User: Which surface of the target, a GYD domain-containing protein from Actinomycetes, does this nanobody cover?

Target: MFEPPTLEHPVRVMIFGACRETWYAASDREREEQALPALRSLLDDWRAMGLDLIASFDDDYFLVGQPGSLQYAFFILAEVESVERLVTIVNRARTTVDGLRADRWFRFEARAGRRLFLLDN

Starting nanobody: QVQLVETGGGLVQAGGSLRLSCATSGFTYNNYVMGWYRQAPGKERELVASIRFDGIAYYADSVKGRFTISRDNAKNTISLEMNSLKPDDTAVYYCNIRGKLRLGENNWGQGTQVTVSS

Structure prediction before any mutation:
């Protein structure tokens, strides 16, 4: 019999961002005037929608080990009140605001999880 | 300190070829994206080509099919092979190294002049 895991509240989440082909093919003008403003607007909205930021990581320095099939660009560790709120937050990436849409340039995925039990006292 | 040195520019007739090279040094990180940019007099600097650390390359429409970007991690060099050159390709060419999101404001070389005569 399967028993679902007990989640702590607020819910701990990890959001992964990756650059799409459109980002890599873009000019600096497109990146400065469209892509980065869209991402900034998205991140501002996420926090206004209840994403409580714990930490962020810009993956721009050094790679060790064997990376997976996807190359992420940044990571956000955060808390939200519910999984339903997380879905709403991530889906905001598809919304056009002032002619800017983040998912034109970036792809997002998120996971809700528990604290790593091996690090518990 | 990051250093970028472009070489290989010069004067060439239309239809000719040049190979630009960018020597990189002064850093130990590997998770970067490299770009070649160019600036003609009176115009803004524009992207020519970029290449990810995994070797996947992207090109501006104006150079697609004529230019090839490549990288040699053993020599810390990045190259731009330019074929079928046109007078419109005349510009100072710059290489640039940056993170995946950060624009490379502090990682530009001095540039190398490419002049294509008709």
């Amino acid at each position: 019999m399967f028993e679902p895991p007990t989640l702590e509240h607020p819910v701990r989440v990890m959001i992964f961002g990756a650059c799409r082909e459109t980002w890599y093919a873009a000019s600096d003008r497109e990146r400065e005037e469209q892509a980065l403003p869209a991402l900034r607007s998205l991140l501002d909205d996420w926090r206004a929608m209840g994403l409580d930021l714990i930490a962020s990581f810009d993956d721009d320095y050094f790679l060790v080990g064997q990376p997976g099939s996807l190359q992420y660009a940044f990571f956000i560790l955060a808390e939200v009140e519910s999984v339903e709120r997380l879905v709403t937050i991530v889906n905001r990436a598809r919304t056009t605001v002032d002619g800017l849409r983040a998912d034109r340039w970036f792809r997002f995925e998120a996971r809700a999880g528990r604290r790593l039990f091996l690090l518990d006292n | 300190q990051v250093q970028l040195v472009e070489t290989g520019g010069g004067l060439v007739q239309a239809g000719g070829s040049l190979r630009l090279s960018c020597a990189t040094s002064g850093f130990t990180y590997n998770n970067y994206v490299m770009g070649w940019y160019r600036q003609a007099p009176g115009k803004e600097r524009e992207l020519v080509a970029s290449i990810r650390f995994d070797g996947i390359a992207y090109y501006a429409d104006s150079v697609k099919g004529r230019f090839t970007i490549s990288r040699d991690n053993a020599k810390n060099t990045i190259s731009l092979e330019m074929n079928s050159l046109k007078p419109d390709d005349t510009a100072v060419y710059y290489c640039n190294i940056r993170g995946k999101l950060r624009l490379g404001e502090n990682n530009w070389g001095q540039g190398t002049q490419v002049t294509v005569s008709s």

Expert: It covers the target's helical residues between E21 and L36, strand residues F74 and F106, and a stretch from D58 to L63 that begins acidic and turns hydrophobic. Nanobody numbering is sequential. All structures and binding effects here are model predictions, and experiments might show otherwise.

User: Binder Y58 packs on target E21 and Y24, and L103 on target R31, E32 and L36. What happens to affinity with Y58K/L103W?

Expert: Predicted affinity falls. K58 pairs with target E21 but leaves Y24, while W103, perhaps too bulky, only grazes target R31. The starting design remains the incumbent.

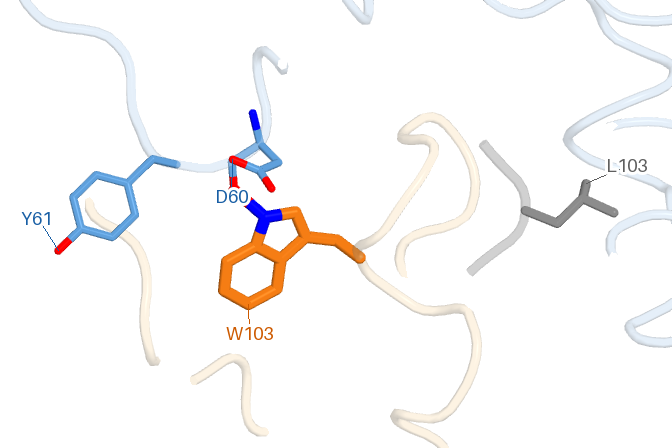
L103W with target D60 and Y61, the old binder overlaid on the new pose (old side chain gray, new orange, target blue). Throughout, dashed lines are the polar contacts of just the one model drawn; only those that persist from model to model count as bonds in the text.

User: Binder N30 hydrogen-bonds to target Y61 and L63 and packs on F62 and L63. After N30R/Y58N, does the binder attach better?

Expert: No, it is predicted to attach less well. N58 hydrogen-bonds to target E21, but R30 merely brushes Y61, probably loosening the hold on that loop.

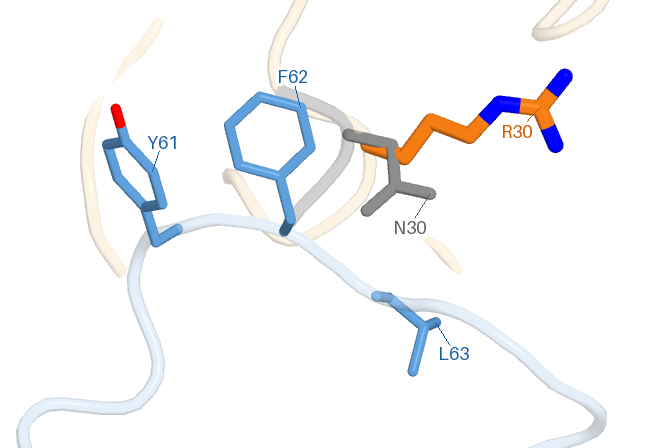
N30R with target Y61, F62 and L63.

User: Binder R102 forms salt bridges with target D58 and D60. Would binding suffer with Y58K/R102H?

Expert: Yes, predicted binding suffers. The mostly neutral H102 makes neither bridge, the pose shifts, and binder K100 loses hydrogen bonds. Either swap could contribute.

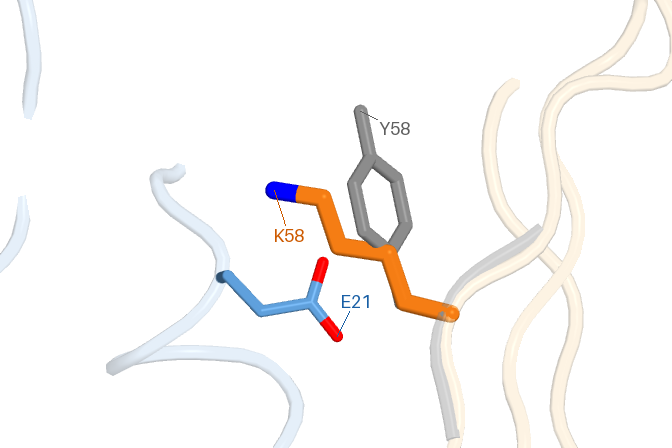
Y58K with target E21, the old binder overlaid on the new pose.

User: Binder F53 packs on target L63. Would you expect F53Q/Y58M to destabilise the complex?

Expert: No, predicted stability stays about the same. Q53 hardly reaches target L63, while M58 preserves the packing on E21 and Y24, so neither aromatic ring seems essential. The incumbent stays.

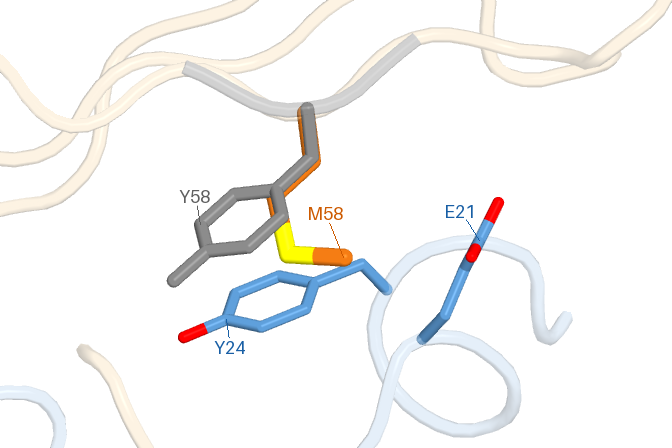
Y58M with target E21 and Y24.

User: Binder R98 pairs with target D28, near the like-charged R31. Binder K100 pairs with target D59, hydrogen-bonds to W23 and Y72, and packs on A73. Suppose R98Y/K100Y were introduced?

Expert: Predicted binding weakens. Y98 makes no lasting contact. Y100 reaches target Y24 and Q71, which apparently cannot repay the lost salt bridges.

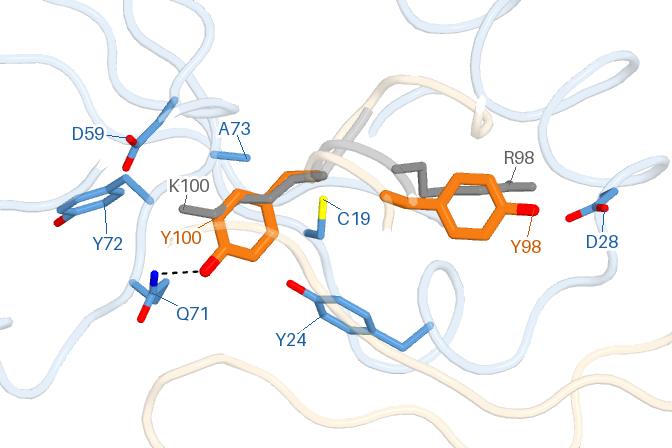
R98Y/K100Y with target D28, D59 and Q71.

User: Binder Y29 packs on target Y61, and R102 holds its salt bridges. What does Y29F/R102Y do to affinity?

Expert: Computed affinity drops. Neither newcomer keeps a steady contact, and binder N30 loses its hydrogen bonds. Again, removing a positive charge beside target acids may be costly.

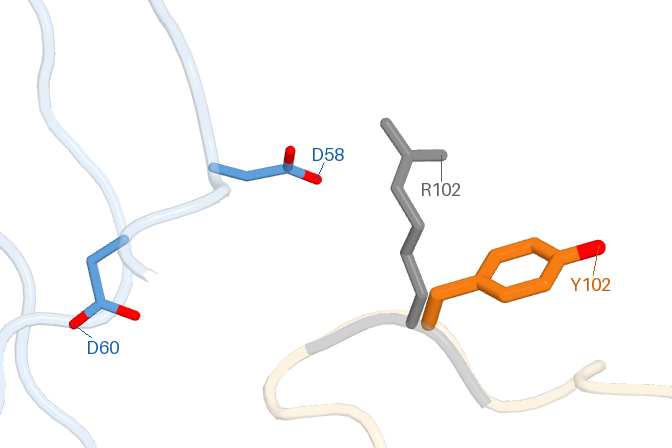
R102Y with target D58 and D60.

User: Binder R52 packs on target Y24, and K100 pairs with D59. Does R52K/K100A make the binder attach better?

Expert: No, modelled attachment is weaker. K52 only skims target Y24 and Q71. A100 keeps the backbone bond to target W23 but lacks the charge and reach for D59 and Y72, a plausible cost.

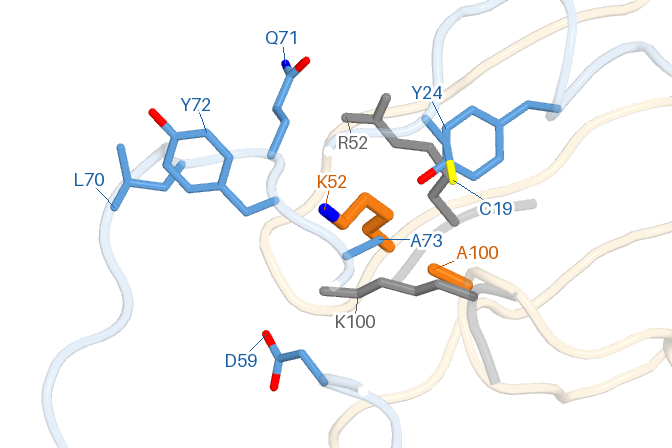
R52K/K100A with target Y24, D59 and Y72.

User: Binder I56 has no steady contact, while Y58 rests on target E21 and Y24. Would binding suffer with I56Y/Y58V?

Expert: No, predicted binding actually improves, making this the incumbent. Y56 packs on target Y24, V58 retains both contacts, and binder F53 and D54 reach target L70. Together, the swaps may let CDR2 sit more snugly.

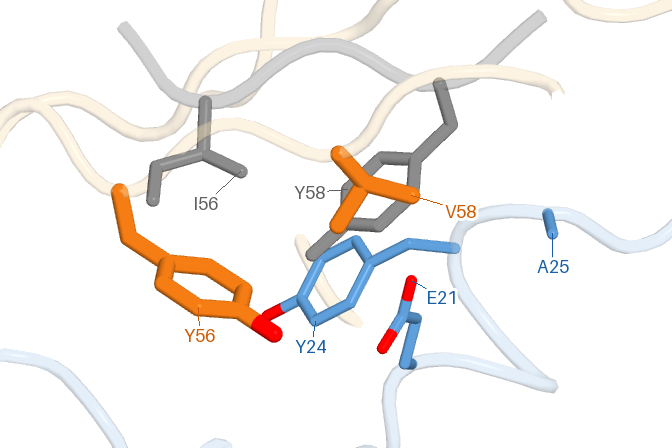
I56Y/Y58V with target E21, Y24 and A25.

User: Binder N31 hydrogen-bonds to target D59 and Y61, and R102 still pairs with D58 and D60. Would N31Y/R102N destabilise the complex?

Expert: Yes, it is predicted to be greatly destabilised. No reliable pose emerges, so the cause is uncertain, though both swaps replace partners of the target's acidic stretch.

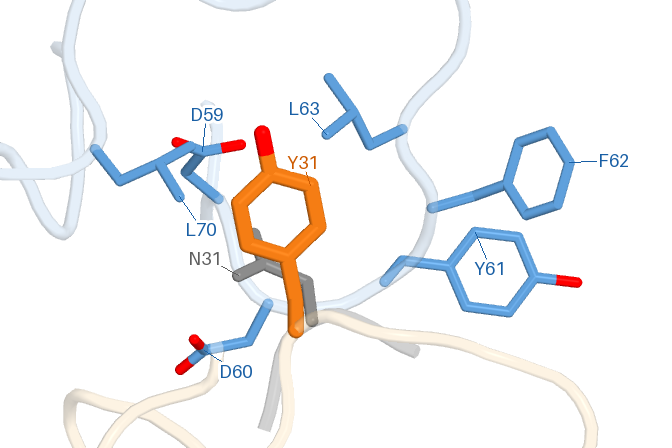
N31Y with target D59, D60 and Y61.

User: Binder F53 packs on target L63 and L70, and D54 hydrogen-bonds to L70's backbone. What would F53V/D54W do to binding?

Expert: It is expected to weaken. V53 scarcely touches target L63. W54 spreads over target L63, P67 and L70 but drops the hydrogen bond, and the added bulk apparently does not compensate.

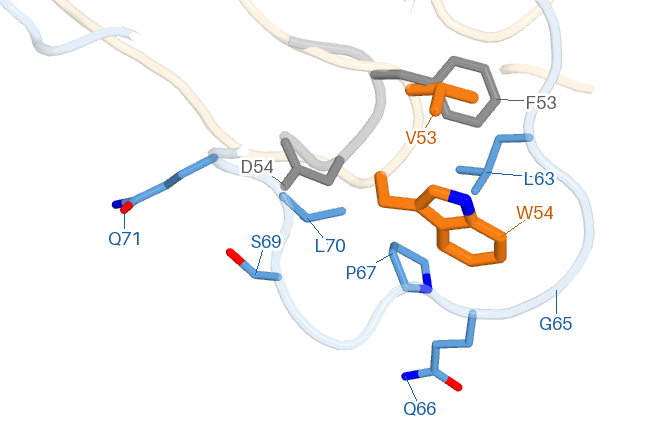
F53V/D54W with target L63, P67 and L70.

User: Binder T28 grazes target Y61 and F62, and L103 packs on R31, E32 and L36. What happens to affinity with T28F/L103I?

Expert: Predicted affinity rises, and this becomes the incumbent. Both positions keep the same partners, so the contacts do not explain the gain.

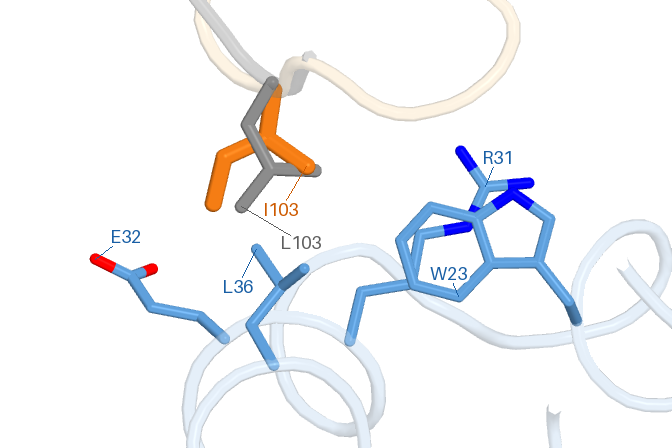
L103I with target R31, E32 and L36.

User: Binder L101 sits against target W23, L39, F74 and F106, and F53 against L63 and L70. After F53G/L101I, does the binder attach better?

Expert: Yes, it is predicted to attach better, giving a new incumbent. G53 gives up most packing, while I101 trades target L39 for C19 and A73. Binder residues 100 to 102 gain backbone hydrogen bonds to target D60, although R102 loses its salt bridge there. CDR3 may seat better, but neither swap can be credited alone.

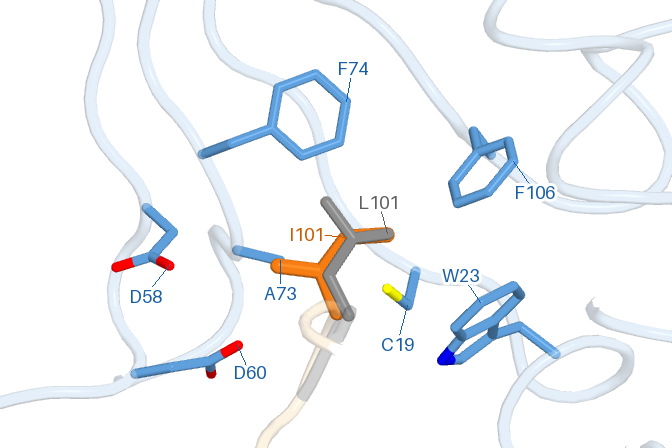
L101I with target C19, W23, D60, A73, F74 and F106.

User: Binder Y56 packs on target Y24, and I103 on L36. Would binding suffer with Y56K/I103L?

Expert: Yes, predicted binding suffers badly. K56 abandons target Y24 for a salt bridge with E21, and binder R52 lets go of L70. L103 regains its earlier contacts, so suspicion leans toward the lost tyrosine.

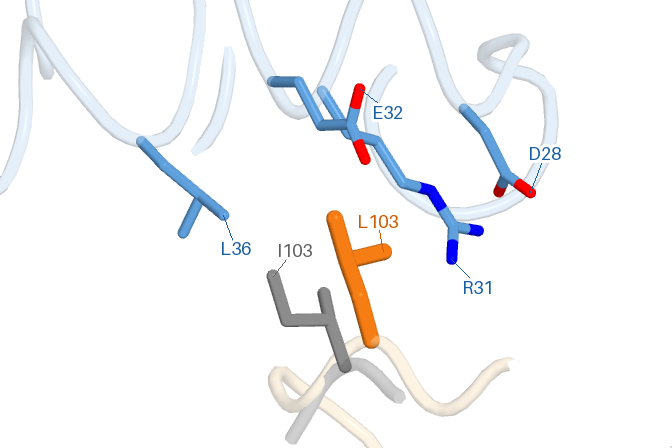
I103L with target R31, E32 and L36.

User: Binder N31 hydrogen-bonds to target D59, and V58 packs on E21, Y24 and A25. Would N31D/V58T destabilise the complex?

Expert: Yes, severely, according to the prediction. The pose shifts, with D31 moving to target L63 and P67, plausibly repelled by D59. The more polar T58 retains only target E21.

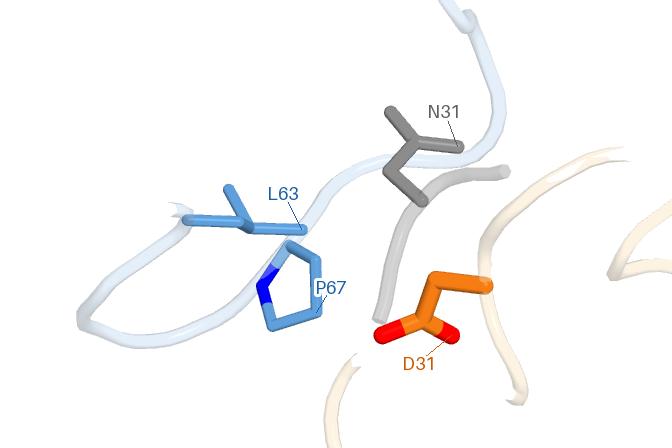
N31D with target L63 and P67, the old binder overlaid on the new pose.

User: Binder D54 bonds to target L70's backbone, and G99 brushes D60. Suppose D54E/G99S were introduced?

Expert: Little change is predicted. E54 leaves target L70 for P67, while S99 hydrogen-bonds to D60, perhaps an even trade. The incumbent stays.

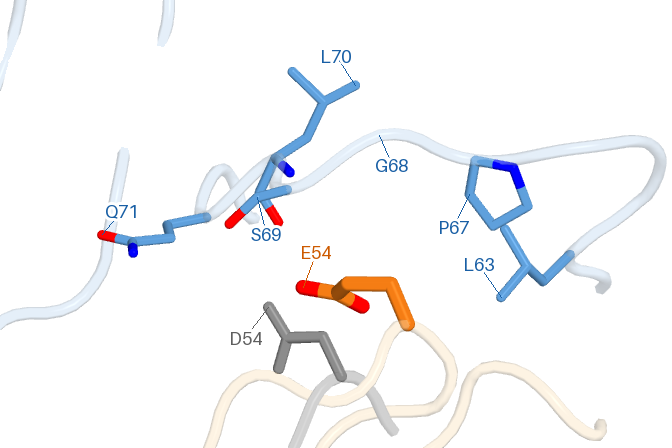
D54E with target P67 and L70.

User: Binder F28 grazes target F62, while I101 fills the hydrophobic pocket and bonds to target D60 through its backbone. What does F28L/I101P do to affinity?

Expert: Predicted affinity falls sharply, with no trustworthy pose to inspect. Proline lacks a backbone NH and restricts loop shape, so it may disrupt CDR3, though this round cannot separate the swaps.

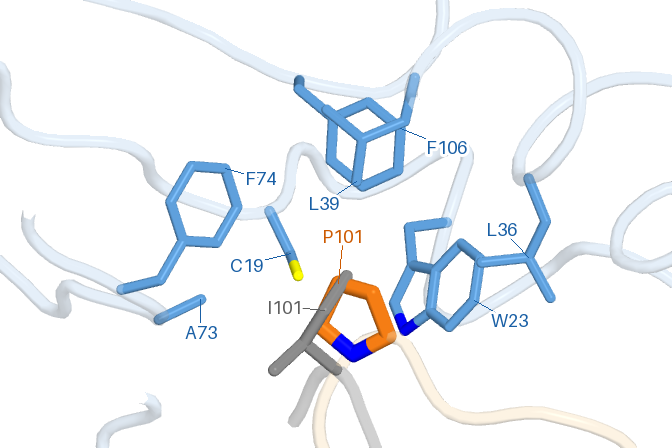
I101P with target W23, F74 and F106.

User: Which design is best overall?

Expert: The one carrying T28F/F53G/I56Y/Y58V/L101I/L103I. It is predicted to bind far better than the start, with a confidently modelled interface.

Its sequence: QVQLVETGGGLVQAGGSLRLSCATSGFFYNNYVMGWYRQAPGKERELVASIRGDGYAVYADSVKGRFTISRDNAKNTISLEMNSLKPDDTAVYYCNIRGKIRIGENNWGQGTQVTVSS

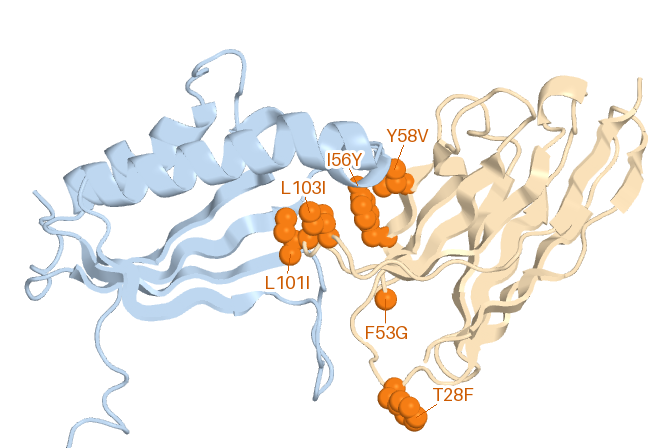
The final complex, target pale blue and binder pale orange, with changed side chains as orange spheres.

User: What does this target want from a binder?

Expert: Every round pairs two swaps, so single-position lessons are inferences. The predictions favor a CDR3 that combines branched hydrophobic side chains with positive charges. Binder I101 fills the pocket around target W23, F74 and F106, and I103 rests on L36. Binder R98, K100 and R102 pair with target D28, D59 and D58 respectively, while the loop's backbone bonds to D60.

In CDR1, they favor small, neutral hydrogen-bonding residues, with binder N30 and N31 holding target L63 and D59. In CDR2, they favor an aromatic at 56 and a compact hydrophobe at 58 against target Y24, with binder R52 and D54 bonding to target L70. Position 53 needs no ring.

They argue against stripping CDR3's positive charges, bulk at binder 30, 31 or 103, an acid at 31, proline at 101, and trading packing on target Y24 for a lysine aimed at E21.